The binder covers a broad patch of a PRELI/MSF1 domain-containing protein from Candida, made up of a helical face with hydrophobic and basic side chains, several neighboring strands, and the loops around them. The binder is a nanobody (VHH), numbered sequentially along its chain rather than by an antibody scheme.

Target sequence, possibly one domain of the protein: MKLFESEHSFNYPWDQVTAANWQKYPNELASHVISVDILQREMINNNTTLRTERLIGCKQPIPKWLSFVVGGATVSYVREVSEVDLVNRTLVMKSMNLTMNNLLLVKETVIYKPDDELPHNKTVFHQSAEITAFASLSRLCDKLEDWSVERFGQNAKSGRLAFENVLNKLTLKWEENGIFENNKILQEVKNLSI

Starting nanobody: QLQLVESGGGLVQPGGSLRLSCEASGFTFSDSLMAWYRQAPGKQRELVAFIFSDGDTDYADSVKGRFTISRDNAKNTVYLQMNSLRPEDTAIYYCAKIYVTGRGNVGIYWGKGTPVTVSS

All structures and binding effects here come from computation, not from measurement. Each mutant is made from and compared with the baseline, the best design up to that point. In the starting model, the nanobody's CDR1 and CDR2 face the target's helical stretch from R139 to R151, while CDR3 spreads across the strands and loops.

F52H, in CDR2, is expected to reduce affinity sharply. In the baseline, F52 lies against target K143 and L144, where a phenyl ring suits both the leucine and the hydrocarbon stem of the lysine. Histidine is smaller and more polar, so it probably covers this patch poorly. The mutant cannot be placed reliably on the target, and its contacts are unknown.

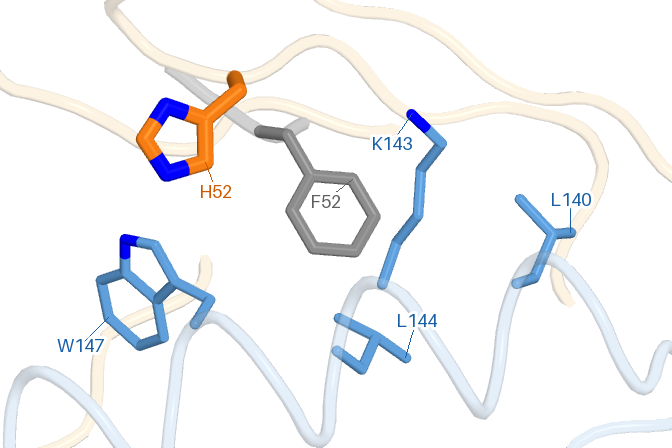
F52H beside target L140, K143, L144 and W147, with the old side chain in gray, the new one in orange and target residues in blue. These views use one predicted model apiece and draw its polar contacts as dashes; the description keeps to bonds found in a majority of the models.

S32D, in CDR1, should leave predicted affinity about where it is. Neither serine nor aspartate holds a steady contact with the target, so the added charge appears to have no partner. Binder F52 picks up a contact with target W147, but the baseline stays the same.

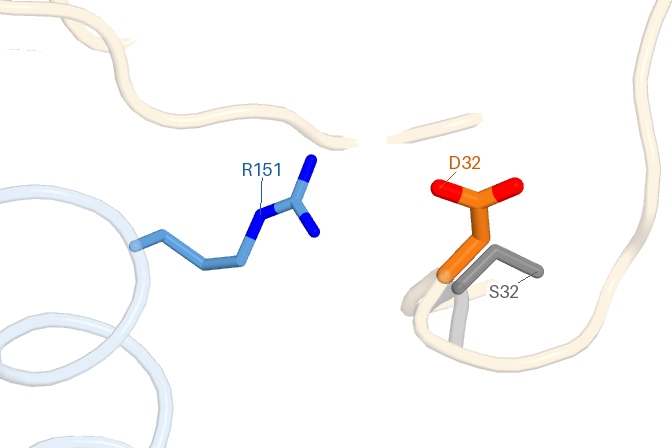
S32D shown with target R151.

For Y109L, in CDR3, little change in affinity is expected. The tyrosine rests on target Q60, whereas the leucine rests on target G72. Elsewhere, binder F52 gains target W147 and binder W110 loses its packing against target T74. The exchange looks roughly even, and the tyrosine is kept.

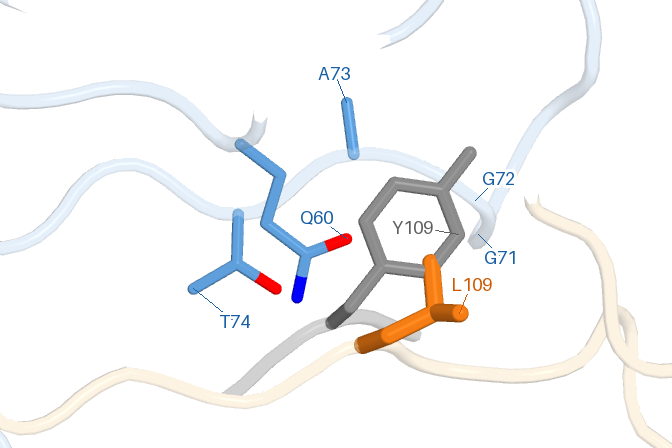
Y109L shown with target Q60 and the loop from G71 to T74.

F52L is expected to reduce affinity. The mutant has no dependable binding pose to compare with the phenylalanine's packing against target K143 and L144. Leucine fares less badly than histidine, which suggests that hydrophobicity helps here but that the size and flat shape of the phenyl ring also matter.

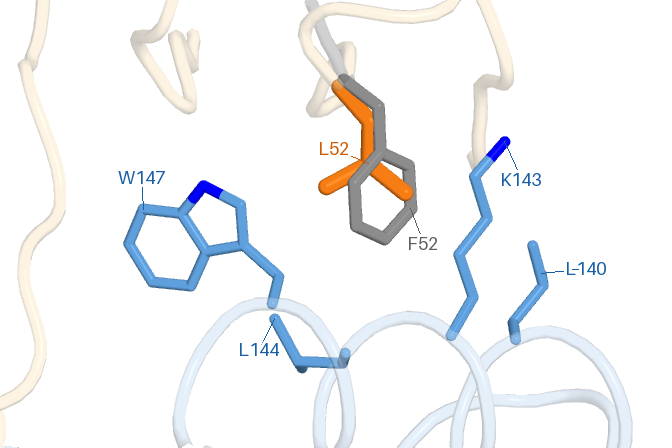
F52L overlaid on the baseline pose, with target L140, K143, L144 and W147.

R103L, in CDR3, is predicted to be about neutral for affinity. The arginine forms a salt bridge with target E80, a hydrogen bond with Y25 and backbone hydrogen bonds with S95 and E108, but it also sits near the target's positive K24 and R54. The leucine simply lies against target Y25. The backbone bond between binder G104 and target N97 goes, while binder N105 and Y109 gain packing against target S76 and I62, respectively. Relief from charge repulsion and the new packing may offset the lost polar bonds. The baseline keeps its arginine.

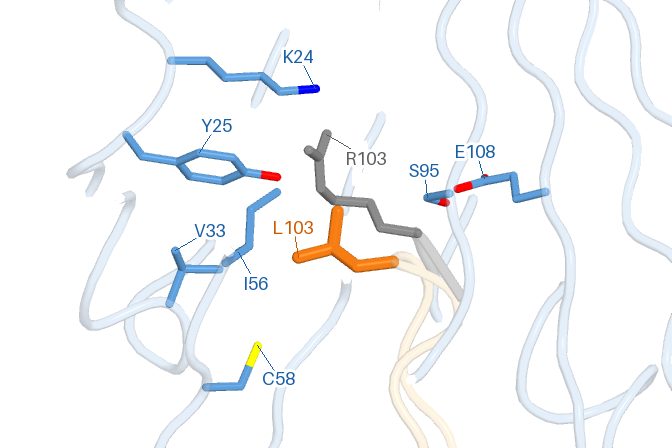
R103L among target K24, Y25, V33, I56, C58, S95 and E108.

With D56T, in CDR2, expected affinity hardly moves. The aspartate's salt bridges with target R139 and K143 give way to threonine packing against K143. Binder F52 gains target W147, binder D58 loses its bond to the backbone of target S136, and binder W110 loses target T74. Binder R103 is also no longer close to target R54. The two salt bridges seem dispensable, perhaps because binder D54 also pairs with K143. The mutation is not carried forward.

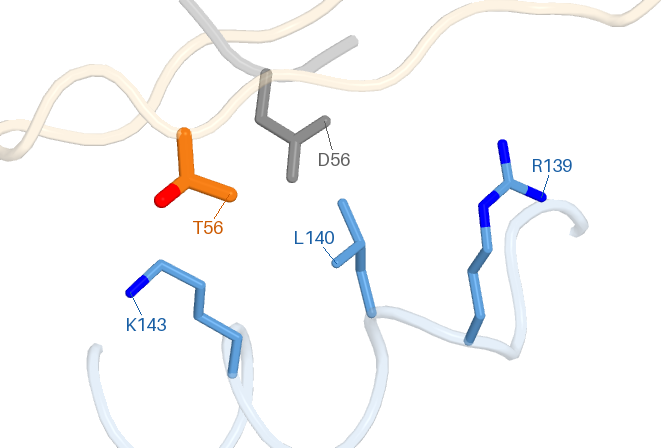
D56T shown with target R139, L140 and K143.

L33W, in CDR1, is expected to reduce affinity greatly. The leucine sits against target W147, and with tryptophan in its place no reliable complex emerges. A likely reason is that a bulky indole cannot fit beside the target's own tryptophan.

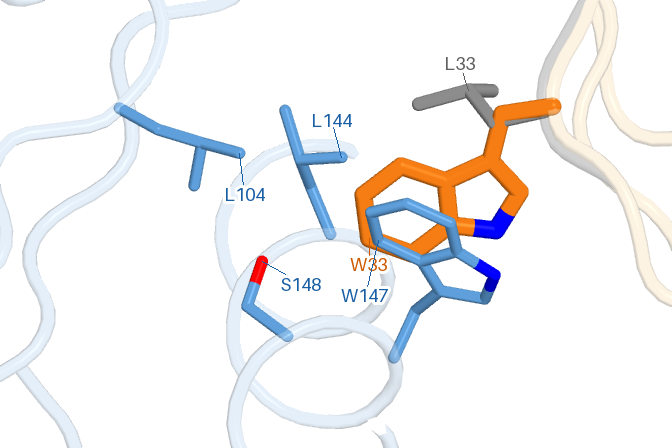
L33W overlaid on the baseline pose, with target L104, L144, W147 and S148.

T57A, in CDR2, is expected to enhance affinity. Threonine and alanine both only graze target L140, so the local contacts do not explain the gain. The like-charge approach of binder R103 to target R54 disappears, but that also happens with D56T, to no net benefit. T57A becomes the baseline.

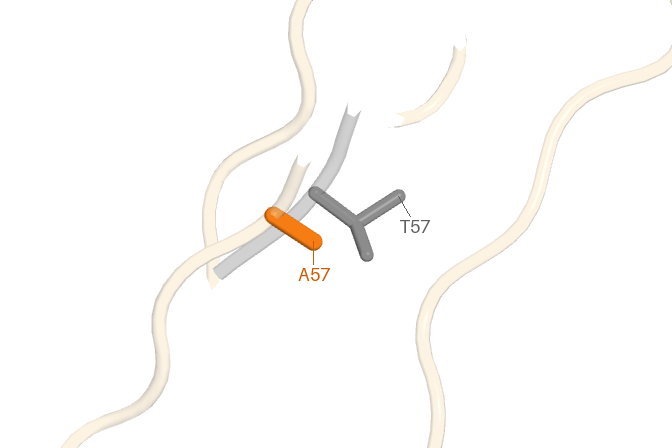
T57A, with no target residue near enough to be drawn.

V106P, in CDR3, is expected to enhance affinity further. The binder's valine lies against target N97, M100, L104 and the target's own V106. Proline keeps the first three and adds a hydrogen bond from its backbone to target S76. Neighboring residues adjust: binder I98 meets target W147, binder Y99 bonds to the backbone of target Q60, and binder T101 takes over from N105 against target C58. In return, binder D31 loses its backbone bond to target R151, and binder V100 loses contact with target F152. Proline restricts the backbone and may hold CDR3 in a shape that fits this surface better. The baseline is now T57A+V106P.

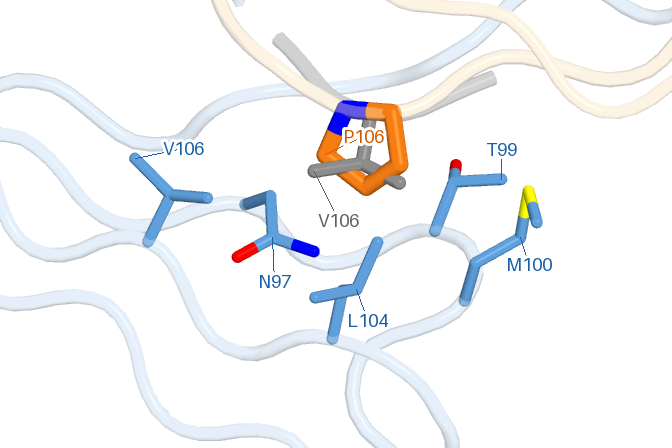
Binder V106P shown with target N97, T99, M100, L104 and V106.

R103D is predicted to reduce affinity by a wide margin. In the current baseline, the arginine pairs with target E80, lies along target I56 and C58, and bonds through its backbone to target H32. The mutant binds in a different pose, where the aspartate only brushes target N102. Since leucine is tolerated in the starting design, the trouble is probably a short, negative side chain near E80 more than the loss of arginine, although the two mutations are made on different baselines.

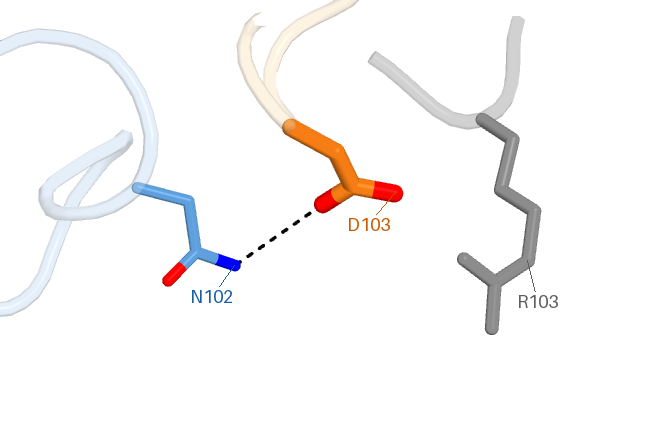
R103D with target N102, the baseline overlaid on the mutant's pose.

Y109N is expected to make no real difference to affinity. The tyrosine, which now rests on target G72 and A73, is replaced by an asparagine that hydrogen bonds to target Q60. Together with Y109L, this suggests a permissive position where different side chains each find a partner. The baseline is unchanged.

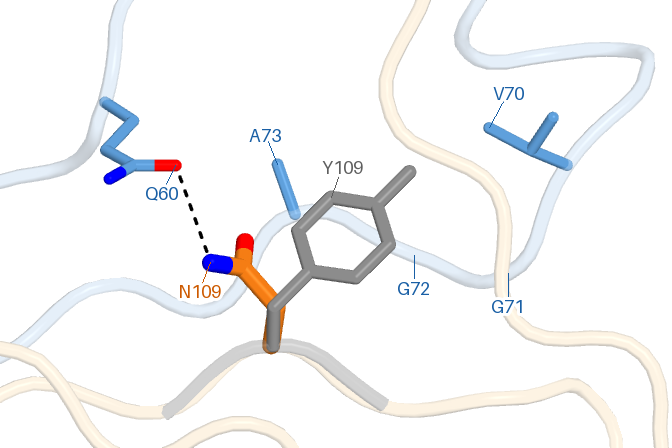
Y109N shown with target Q60 and the loop from V70 to A73.

G102K, in CDR3, brings a large expected reduction in affinity. The glycine makes only glancing contact with target H32 and N155. With lysine the nanobody adopts another pose, in which the backbone of K102 bonds to that of target V70. The original fit may leave no room for a long side chain, or may need a backbone conformation that glycine adopts most easily.

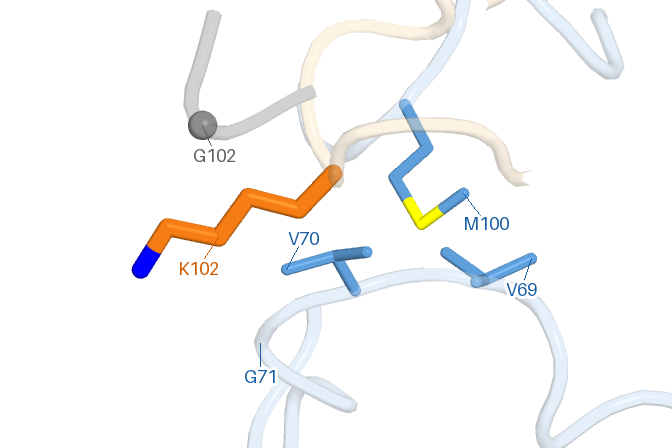
G102K with target V69, V70, G71 and M100, the baseline overlaid on the mutant's pose.

G107N, further along CDR3, is expected to reduce affinity severely. The glycine lightly touches target S76 and M100, while the asparagine finds no lasting contact and the pose changes. Lying between binder P106 and I108, both of which engage the target, this glycine probably matters for the path of the loop more than for any contact of its own.

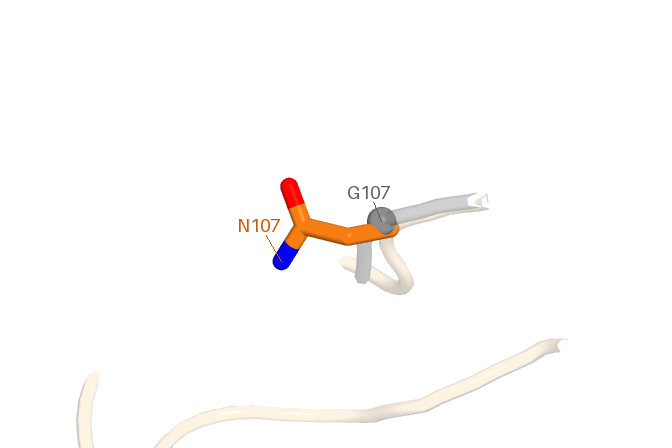
G107N with the baseline overlaid on the mutant's pose and no target residue near enough to be drawn.

G104M, also in CDR3, is predicted to reduce affinity. The glycine scarcely reaches target V106 and F152, whereas the methionine settles against target F152 and A156. The added hydrophobic contact does not account for the result, and a cost in loop strain or crowding may outweigh it.

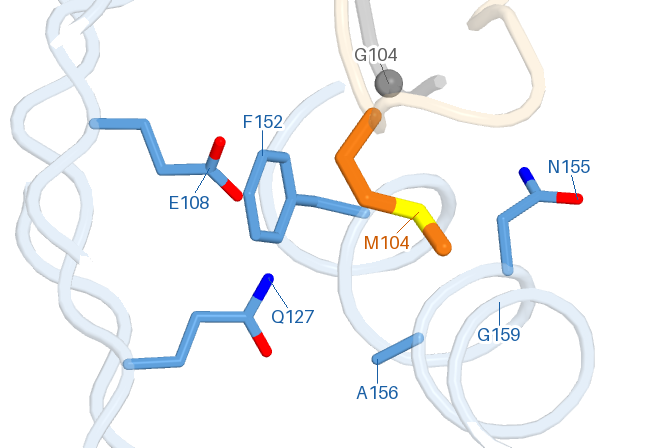
G104M among target E108, Q127, F152, N155, A156 and G159.

With L33Y, a steep reduction in affinity is expected. The leucine's contact with target W147 has no clear counterpart, because the mutant yields no trustworthy pose. Tyrosine and tryptophan behave alike here, which points to a space that suits leucine and is too tight for a large aromatic ring.

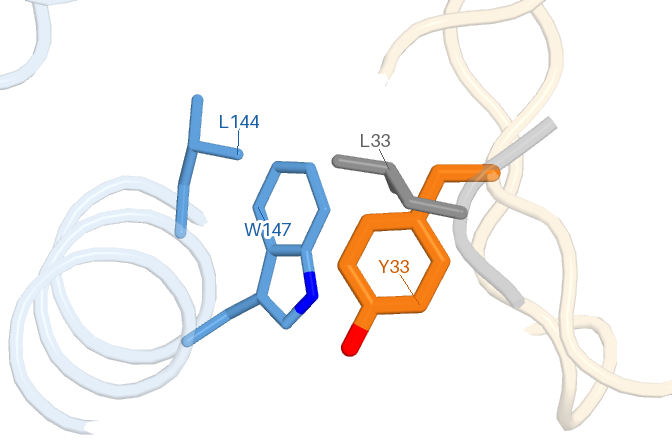
L33Y overlaid on the baseline pose, with target L144 and W147.

The best design overall is T57A+V106P. Together the two mutations are expected to enhance affinity greatly over the starting nanobody, and the interface is predicted with confidence.

Final sequence: QLQLVESGGGLVQPGGSLRLSCEASGFTFSDSLMAWYRQAPGKQRELVAFIFSDGDADYADSVKGRFTISRDNAKNTVYLQMNSLRPEDTAIYYCAKIYVTGRGNPGIYWGKGTPVTVSS

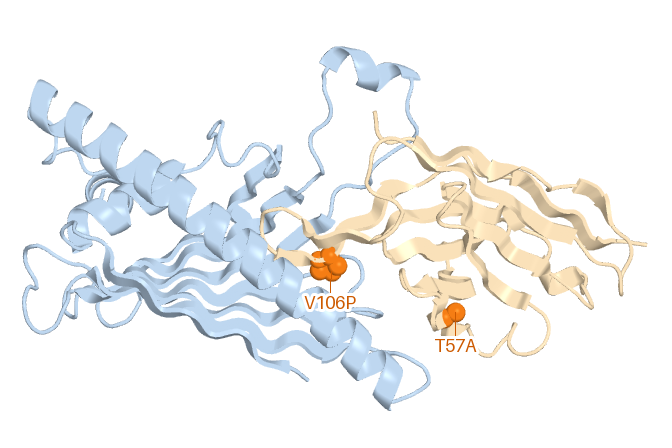
The whole final complex, with the target in pale blue, the binder in pale orange and the side chains from T57A+V106P as orange spheres.

The predictions favor a binder that meets the target's helical face with hydrophobic side chains of the right size: phenylalanine at binder position 52 against target K143 and L144, and leucine at 33 against target W147. Around them, binder D54 and D56 pair with the target's basic residues and binder D58 bonds to target S136, though threonine serves about as well at 56. Alanine is preferred to threonine at 57, for reasons the contacts leave open.

Across the strands and loops, the predictions favor a CDR3 with proline at 106, seated on target N97, M100 and L104, and with glycines retained at 102, 104 and 107. In the final model, binder I98, V100 and I108 add hydrophobic contact around target M100 and W147, although no mutant tests them. Binder position 103 takes arginine, or leucine at least in the starting design, while 32 and 109 tolerate the substitutions tried. The changes to avoid are large aromatics at 33, histidine or leucine at 52, aspartate at 103 near target E80, and larger side chains in place of those CDR3 glycines, even when they add contacts.